Recognition of a DUF2200 domain-containing protein by an antibody Fv

The target is a DUF2200 domain-containing protein from the Terrabacteria group, with the sequence: MGDDLSSVFKKVTRKGRTKEELAEVICWLTQLDTTELEQTITSTQTLAEFFAKIKLNPKANLIKGKVCGIQVEVLADPFLRKVRYLDKLVDELAQGKPMAKVLRT

The starting Fv, numbered sequentially along each chain, is: VH: EVQLVQSGAEVKEPGSSVKVSCKASGGSFSLGRISWVRQAPGQGLEWMGVITPNLDTINYAQKFQGRVTITADESTTTVYMELSSLRSDDTALYYCARGVPGPLFPGVRHSSSAPWGQGTLVTVSS VL: AIRMTQSPSSLSASVGDRVTITCRASQSIRGFLNWYQQKPGKAPKVLIYGASNLQSGVPSRFSGSGSGTDFTLTISRLQPEDFATYYCQQSRSSVLSFGGGTKVEIK

Structure prediction before any mutation:
């Protein structure tokens, strides 16, 4: 089983960030509301299935830098790039970045 | 604050179709989740369907399956509801409404309101 | 589809009364239950989302409780402006549904 949203929530809360902060980041990235996010969390859907259909926030292209040694902005595969955008934002939360910096405006 | 503004009232003949628009303004760059709800005179609220543009999904109430079509134009932040094969008991106020937040994350500020449009009266002549 | 049974269908109460409206779902909806108020000639507005969360700007005399199948909206001290019809709505399913409504009339 690959990562699912539950595992991502655990990673963030271990670093002292709140589940609400992560929910806000995911909703910003996916443009979903919290009802849709919660419906997803309580399903058996994988991250791959979740991202297969989603049109991300257009400002996701402002997400730059490395996660797990990979520059997210240079990934050619659009699907992999969506997943790495989430990974990058999660990493920024875990590192303690302020919400104003994590949510690109 | 996001506002939903609907197209004007319509009078239609039985057997025809109506297409009501719902334009979002004053808010974020995306439409969000939009439902259509109608209310016949003196009656309760009846949910018709929902579109989630970011997931490319649409769900309809069984009663309206086959007669209702909901579409979105993200470039104009407008959602449309079309109801075909109209009959007199389709006379109602038709509302659009944005989705309401869920129970698990009450502190999230993603949306501070769940607005409804002003309603569009559709009258089907007998 | 998830059926929502709302009771009572109408009630009369005096200013200052405590009013309780119930809503029952045909299957568990966990906490995915919203309450709406509709005044004559107006669009509905959200009072309570997620069973118990008060929408911004809604007076604290309104409260919601319950989970699973049984839910309650309470108005602790009824005011004249609370004359309206109240609806519950489930959002557990992507196919939503409303209760039949409760009309609250001031004596």

All structures and binding effects described here are computed predictions, not laboratory measurements.

The first candidate is VH P103T, at a CDR-H3 proline that rests against target E38. In silico, its affinity falls far below that of the starting design, which remains the current lead. No reliable pose emerges, perhaps because the loop needs the backbone restraint of proline.

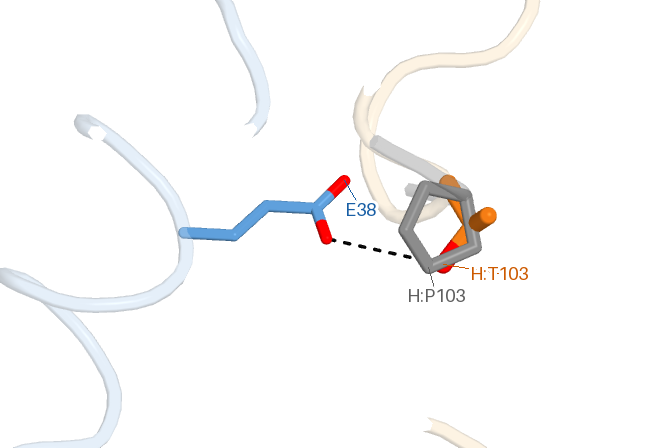
VH P103T beside target E38, with the old side chain in gray, the new one in orange and the target in blue. In every panel, a dashed line is a polar contact in that particular model; the text goes by what most predictions agree on, which may be fewer bonds.

VH P101Y + F105L alters two CDR-H3 residues. The P101 backbone hydrogen-bonds to target T35, while F105 nestles among target F9, K19, E20, A23, T34, L37, E38 and I41. The pair yields a binder predicted to grip far less firmly, with no dependable pose. Leucine may underfill this largely hydrophobic site, or losing proline may loosen the loop.

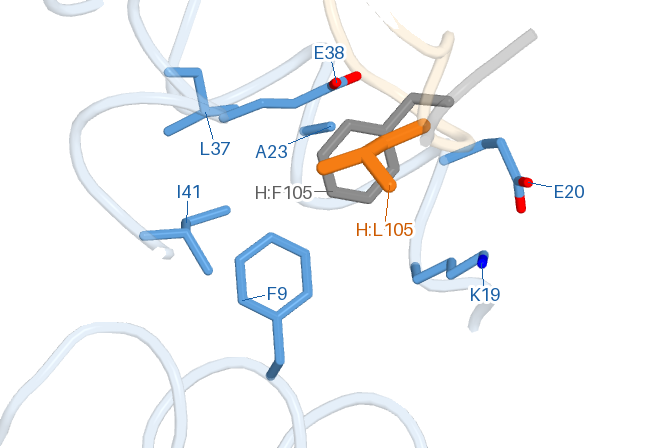
VH F105L, overlaid on the earlier pose, among target F9, A23, L37 and I41.

VH L104W + R109K also lies in CDR-H3. L104 contacts target E38 and makes backbone hydrogen bonds to K19 and E38, while R109 grazes target E24. Introducing the pair increases predicted affinity, making this the current lead. W104 keeps those bonds and extends to target I41 and T42, and the backbones of VH K109 and H110 now bond to target E24. The broad indole plausibly covers more nonpolar surface, though either swap could account for the gain.

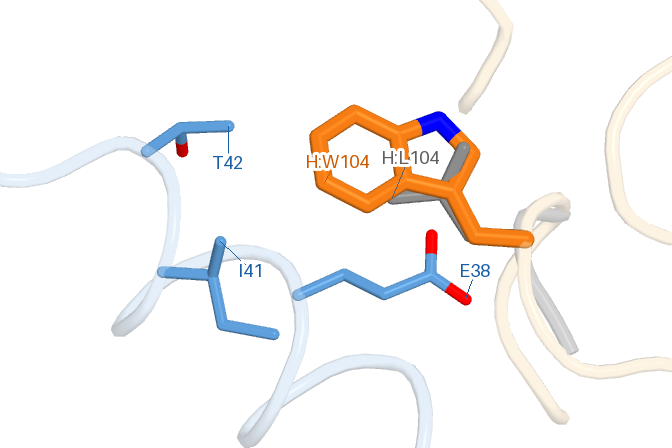
VH L104W with target E38, I41 and T42.

In VH N54I + H110D, the original CDR-H2 asparagine hydrogen-bonds to target T30, Q31 and K55. The histidine lies against target C27 and W28, bonding to E24 and C27. The predicted verdict: a worse binder than the current lead. The Fv docks differently, with I54 near target L5, S6, F9 and I41 and D110 making no lasting contact. Losing both sets of polar contacts may unseat the original pose.

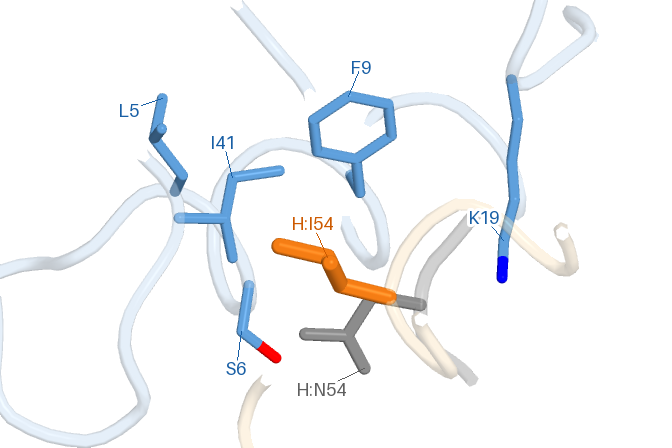
VH N54I near target L5, S6, F9, K19 and I41, with the earlier binder overlaid on the new pose.

VH S111G removes a CDR-H3 side chain that touches target D33 and T34 and hydrogen-bonds to T34. In this binder, the swap is predicted to improve binding, and it joins the current lead. Glycine only brushes D33; VH F29 gains contact with target Q31 and N57, while VL R30 and R92 lose their hold on target T42. The contacts do not readily explain the gain, although glycine may let the loop settle with less strain.

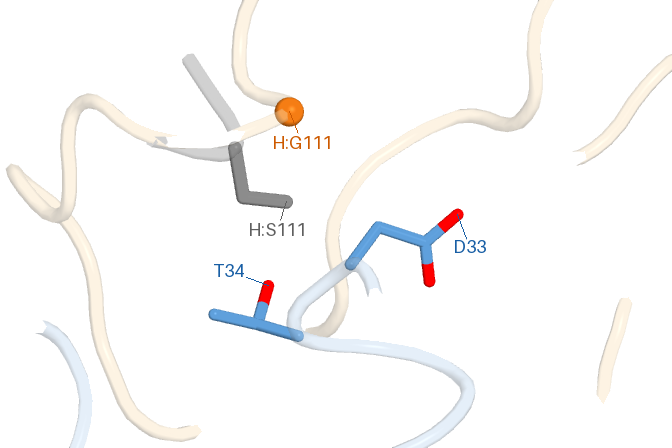
VH S111G beside target D33 and T34.

VH G102P replaces a CDR-H3 glycine whose backbone hydrogen-bonds to target T34 and T35. Computed affinity drops far below that of the current lead, and no credible pose is found. Proline lacks an amide hydrogen and restricts the backbone, either of which could disturb this close approach.

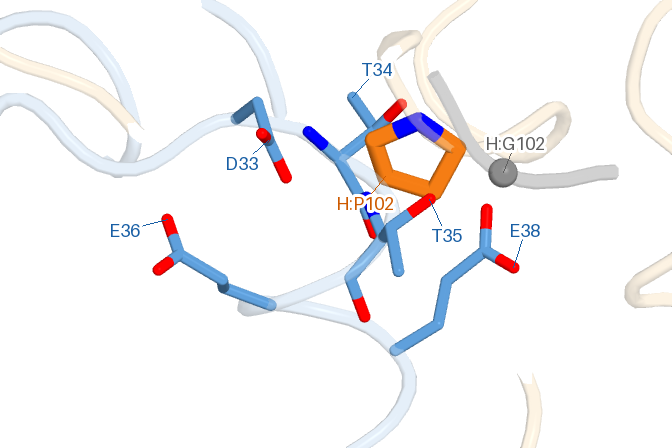
VH G102P, overlaid on the earlier pose, near target T34, T35 and E38.

VH G102A adds just a methyl group to the same glycine against target T34 and T35. It yields a binder expected to hold the target much less firmly, again without a reliable pose. Since alanine retains the amide hydrogen, the likelier requirement is glycine's small size or conformational freedom.

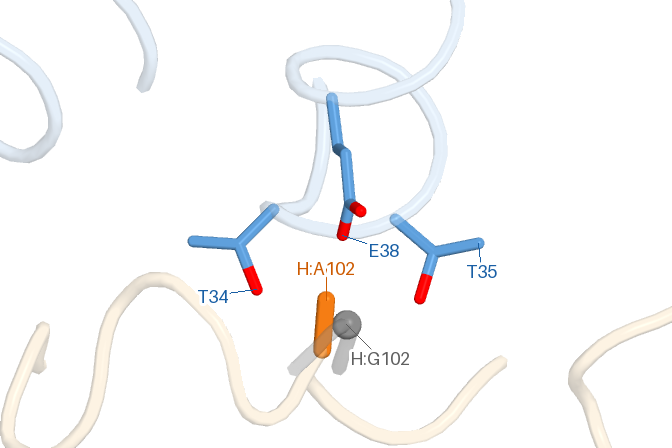
VH G102A with target T34, T35 and E38.

VH N54K + W104L changes the asparagine bonded to the backbone of target T30, Q31 and K55, and the tryptophan covering target E38, I41 and T42. Introducing both decreases predicted affinity. K54 bonds to Q31 and touches L32 but loses T30 and K55. L104 keeps its backbone bonds but no longer reaches I41 or T42. Both losses probably matter, though their shares are unknown.

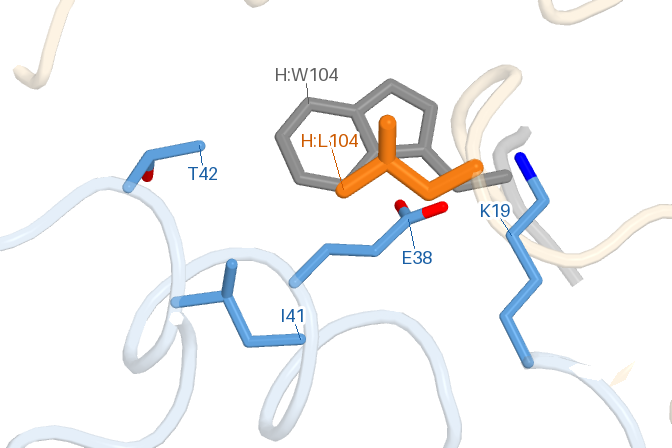
VH W104L with target K19, E38, I41 and T42.

VH L55W + F105Y enlarges a CDR-H2 leucine lying on target L32 and I54 and adds a hydroxyl to the ring held by target F9, A23, L37 and I41. The modelled result: a far worse binder, with no trustworthy pose. Tryptophan may crowd its site, or the hydroxyl may be buried without a partner.

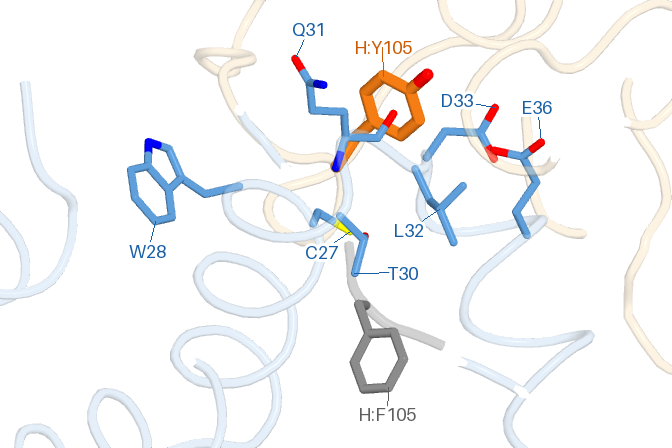
VH F105Y, overlaid on the earlier pose, with target C27, W28, Q31 and L32.

VH H110M replaces the histidine that sits against target C27, W28 and Q31 and bonds through its backbone to E24. The swap is predicted to impair binding severely. Methionine retains only C27, and neighboring VH K109 also loses its bond to E24. As with aspartate earlier, the site seems to miss the flat, polar ring.

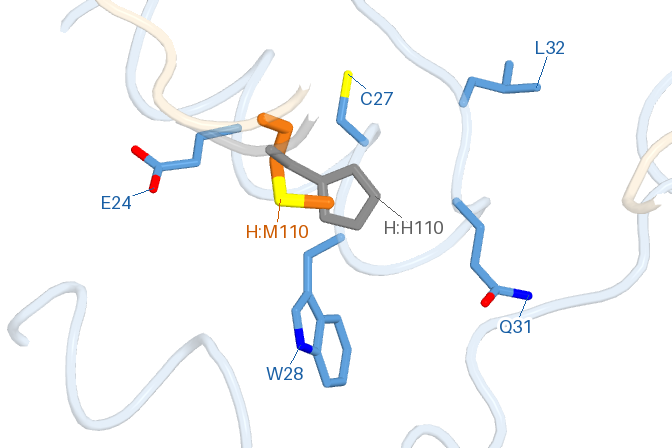
VH H110M with target E24, C27, W28, Q31 and L32.

VH G99K puts a long, charged side chain at a CDR-H3 position that just skims target D33. In silico, affinity declines steeply relative to the current lead, and no pose is well defined. Despite the nearby acid, there may be no room for lysine at the base of the loop.

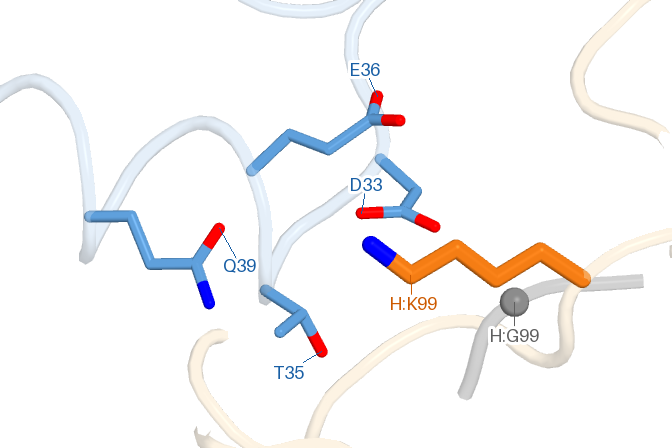
VH G99K near target D33, T35, E36 and Q39.

VH R33E reverses the charge of a CDR-H1 arginine that forms salt bridges with target D33 and E36 and touches T35. This yields a binder predicted to grip far more weakly, without a convincing pose. Glutamate presumably turns attraction to this acidic patch into repulsion.

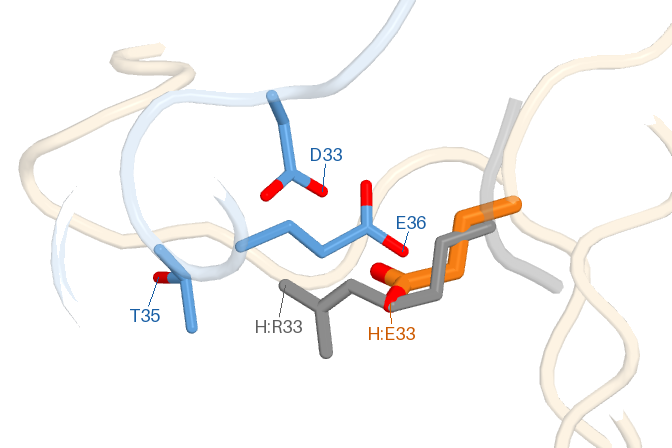
VH R33E, overlaid on the earlier pose, facing target D33, T35 and E36.

VH N54I + W104L again changes the asparagine bonded to target T30, Q31 and K55 and the tryptophan on target E38, I41 and T42. Introducing this combination lowers predicted affinity. The pose shifts, neither new residue holds a steady contact, and the salt bridge from VH E74 to target K55 disappears. Both candidates containing I54 move, suggesting that a polar side chain here helps position the Fv.

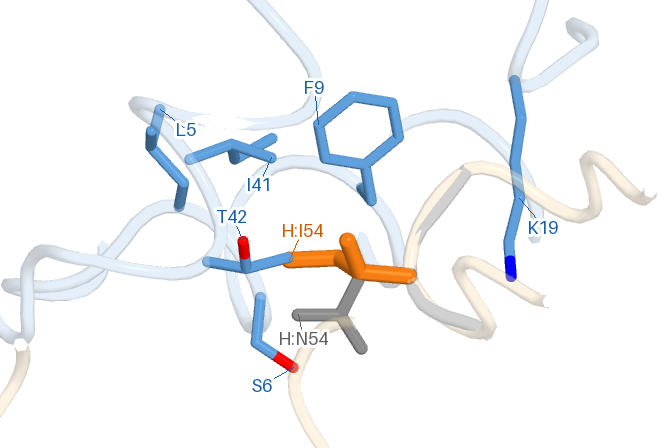
VH N54I near target L5, F9, K19, I41 and T42, with the earlier binder overlaid on the new pose.

VH P106R replaces a CDR-H3 proline that makes only glancing contact with target E20. The prediction: a much worse binder. Arginine forms no salt bridge with E20, and VH H110 loses contact with target Q31. These small changes hardly explain so large a drop; proline may serve mainly to shape the loop.

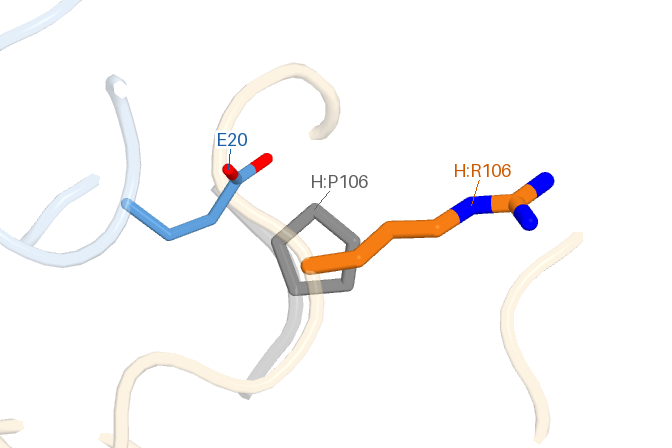
VH P106R beside target E20.

VH V108Y enlarges a CDR-H3 valine fitted between target E20, A23, E24 and T34. In the model, the swap greatly impairs binding and leaves no reliable pose. A space that suits a compact, branched side chain is probably too tight for an aromatic ring.

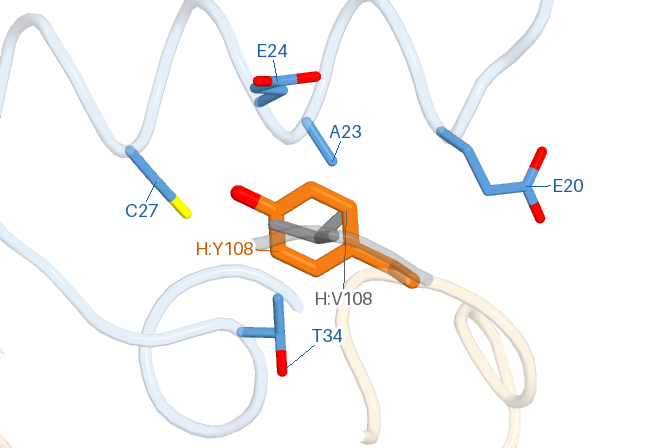
VH V108Y among target E20, A23, E24, C27 and T34.

VH T52S + VL R30S trims a CDR-H2 threonine hydrogen-bonded to target E36 and a CDR-L1 arginine that scarcely reaches target T42. In silico, affinity improves, and this candidate becomes the current lead. VH S52 keeps the bond and VH L55 gains contact with E36, although VH N54 loses its bond to target K55. VL S30 has no lasting contact. Removing the threonine methyl may let CDR-H2 fit more closely around E36, but neither swap is tested alone.

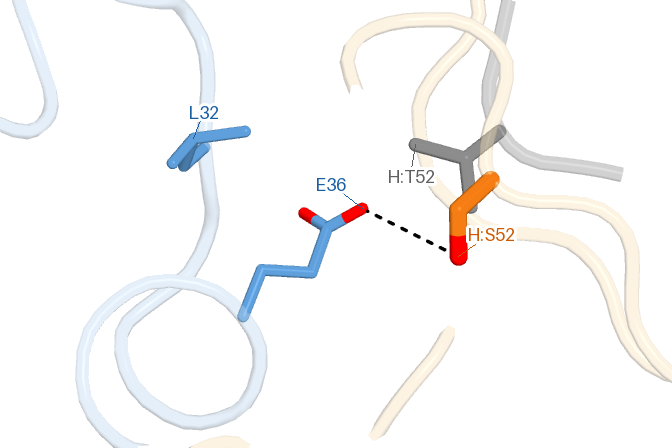
VH T52S with target L32 and E36.

VH G102L + P106E changes the glycine bonded to target T34 and T35 and the proline at the edge of target E20. The pair yields a binder expected to grip much less firmly than the current lead. L102 keeps its backbone bonds and packs against T35 and E38, while E106 has no steady contact. However, VH V100 and W104 lose their backbone bonds to the target, suggesting a distorted loop, consistent with the earlier swaps at both positions.

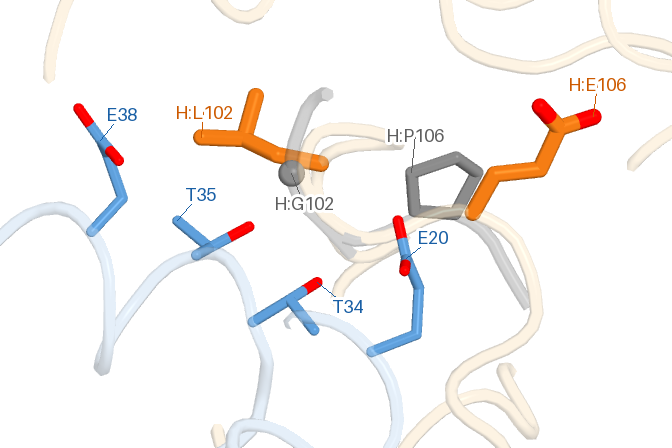
VH G102L + P106E with target E20, T34, T35 and E38.

VH R33M + S52I puts nonpolar residues in place of the arginine paired with target D33 and the serine bonded to target E36. Introducing them sharply decreases predicted affinity, and no dependable pose remains. The likely cost is leaving these target carboxylates without their polar partners.

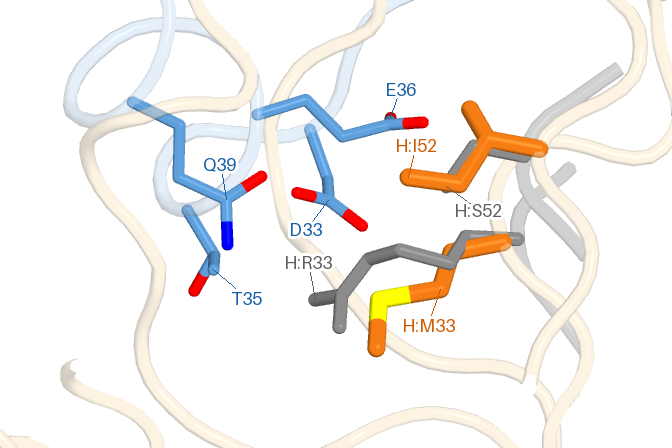
VH R33M + S52I, overlaid on the earlier pose, near target D33, T35, E36 and Q39.

The best design overall carries VH T52S + L104W + R109K + S111G and VL R30S. It has a confidently modelled interface and is predicted to bind far better than the starting Fv.

Its sequence is: VH: EVQLVQSGAEVKEPGSSVKVSCKASGGSFSLGRISWVRQAPGQGLEWMGVISPNLDTINYAQKFQGRVTITADESTTTVYMELSSLRSDDTALYYCARGVPGPWFPGVKHGSSAPWGQGTLVTVSS VL: AIRMTQSPSSLSASVGDRVTITCRASQSISGFLNWYQQKPGKAPKVLIYGASNLQSGVPSRFSGSGSGTDFTLTISRLQPEDFATYYCQQSRSSVLSFGGGTKVEIK

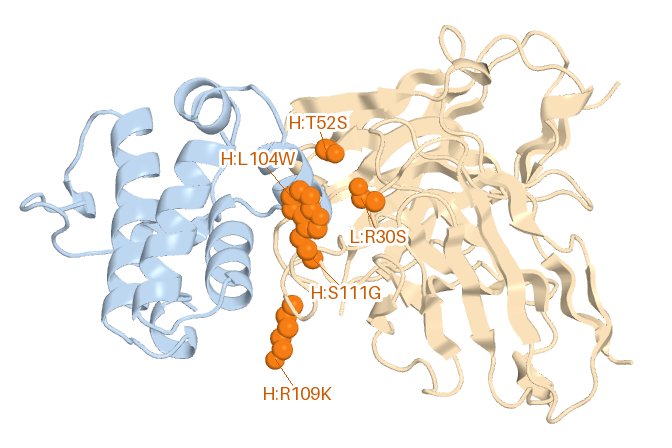
The final complex, with the target in pale blue, the binder in pale orange and the changed side chains as orange spheres.

The predictions favor an interface carried by VH, chiefly CDR-H3. They favor phenylalanine at VH 105 against target F9, A23, L37 and I41, a broad aromatic at VH 104 over I41 and T42, a compact valine at VH 108, and histidine at VH 110 against C27 and W28. The acidic patch at target D33 and E36 is best met by arginine at VH 33 and a small hydroxyl side chain at VH 52. Asparagine at VH 54 suits the target backbone around Q31, with leucine at VH 55 on target L32. Support for the choices at VH 52, 54, 55, 104 and 105 comes only from paired swaps.

Loop shape appears to matter as much as direct contact. The models favor glycine at VH 99, 102 and 111 and proline at VH 103 and 106, and probably 101, in a loop that hydrogen-bonds through its backbone to target K19, E24, T34, T35 and E38. They disfavor added bulk at tight positions, acidic or nonpolar residues facing D33 and E36, and trading a loop's glycine or proline for a charge merely because an opposite charge lies nearby.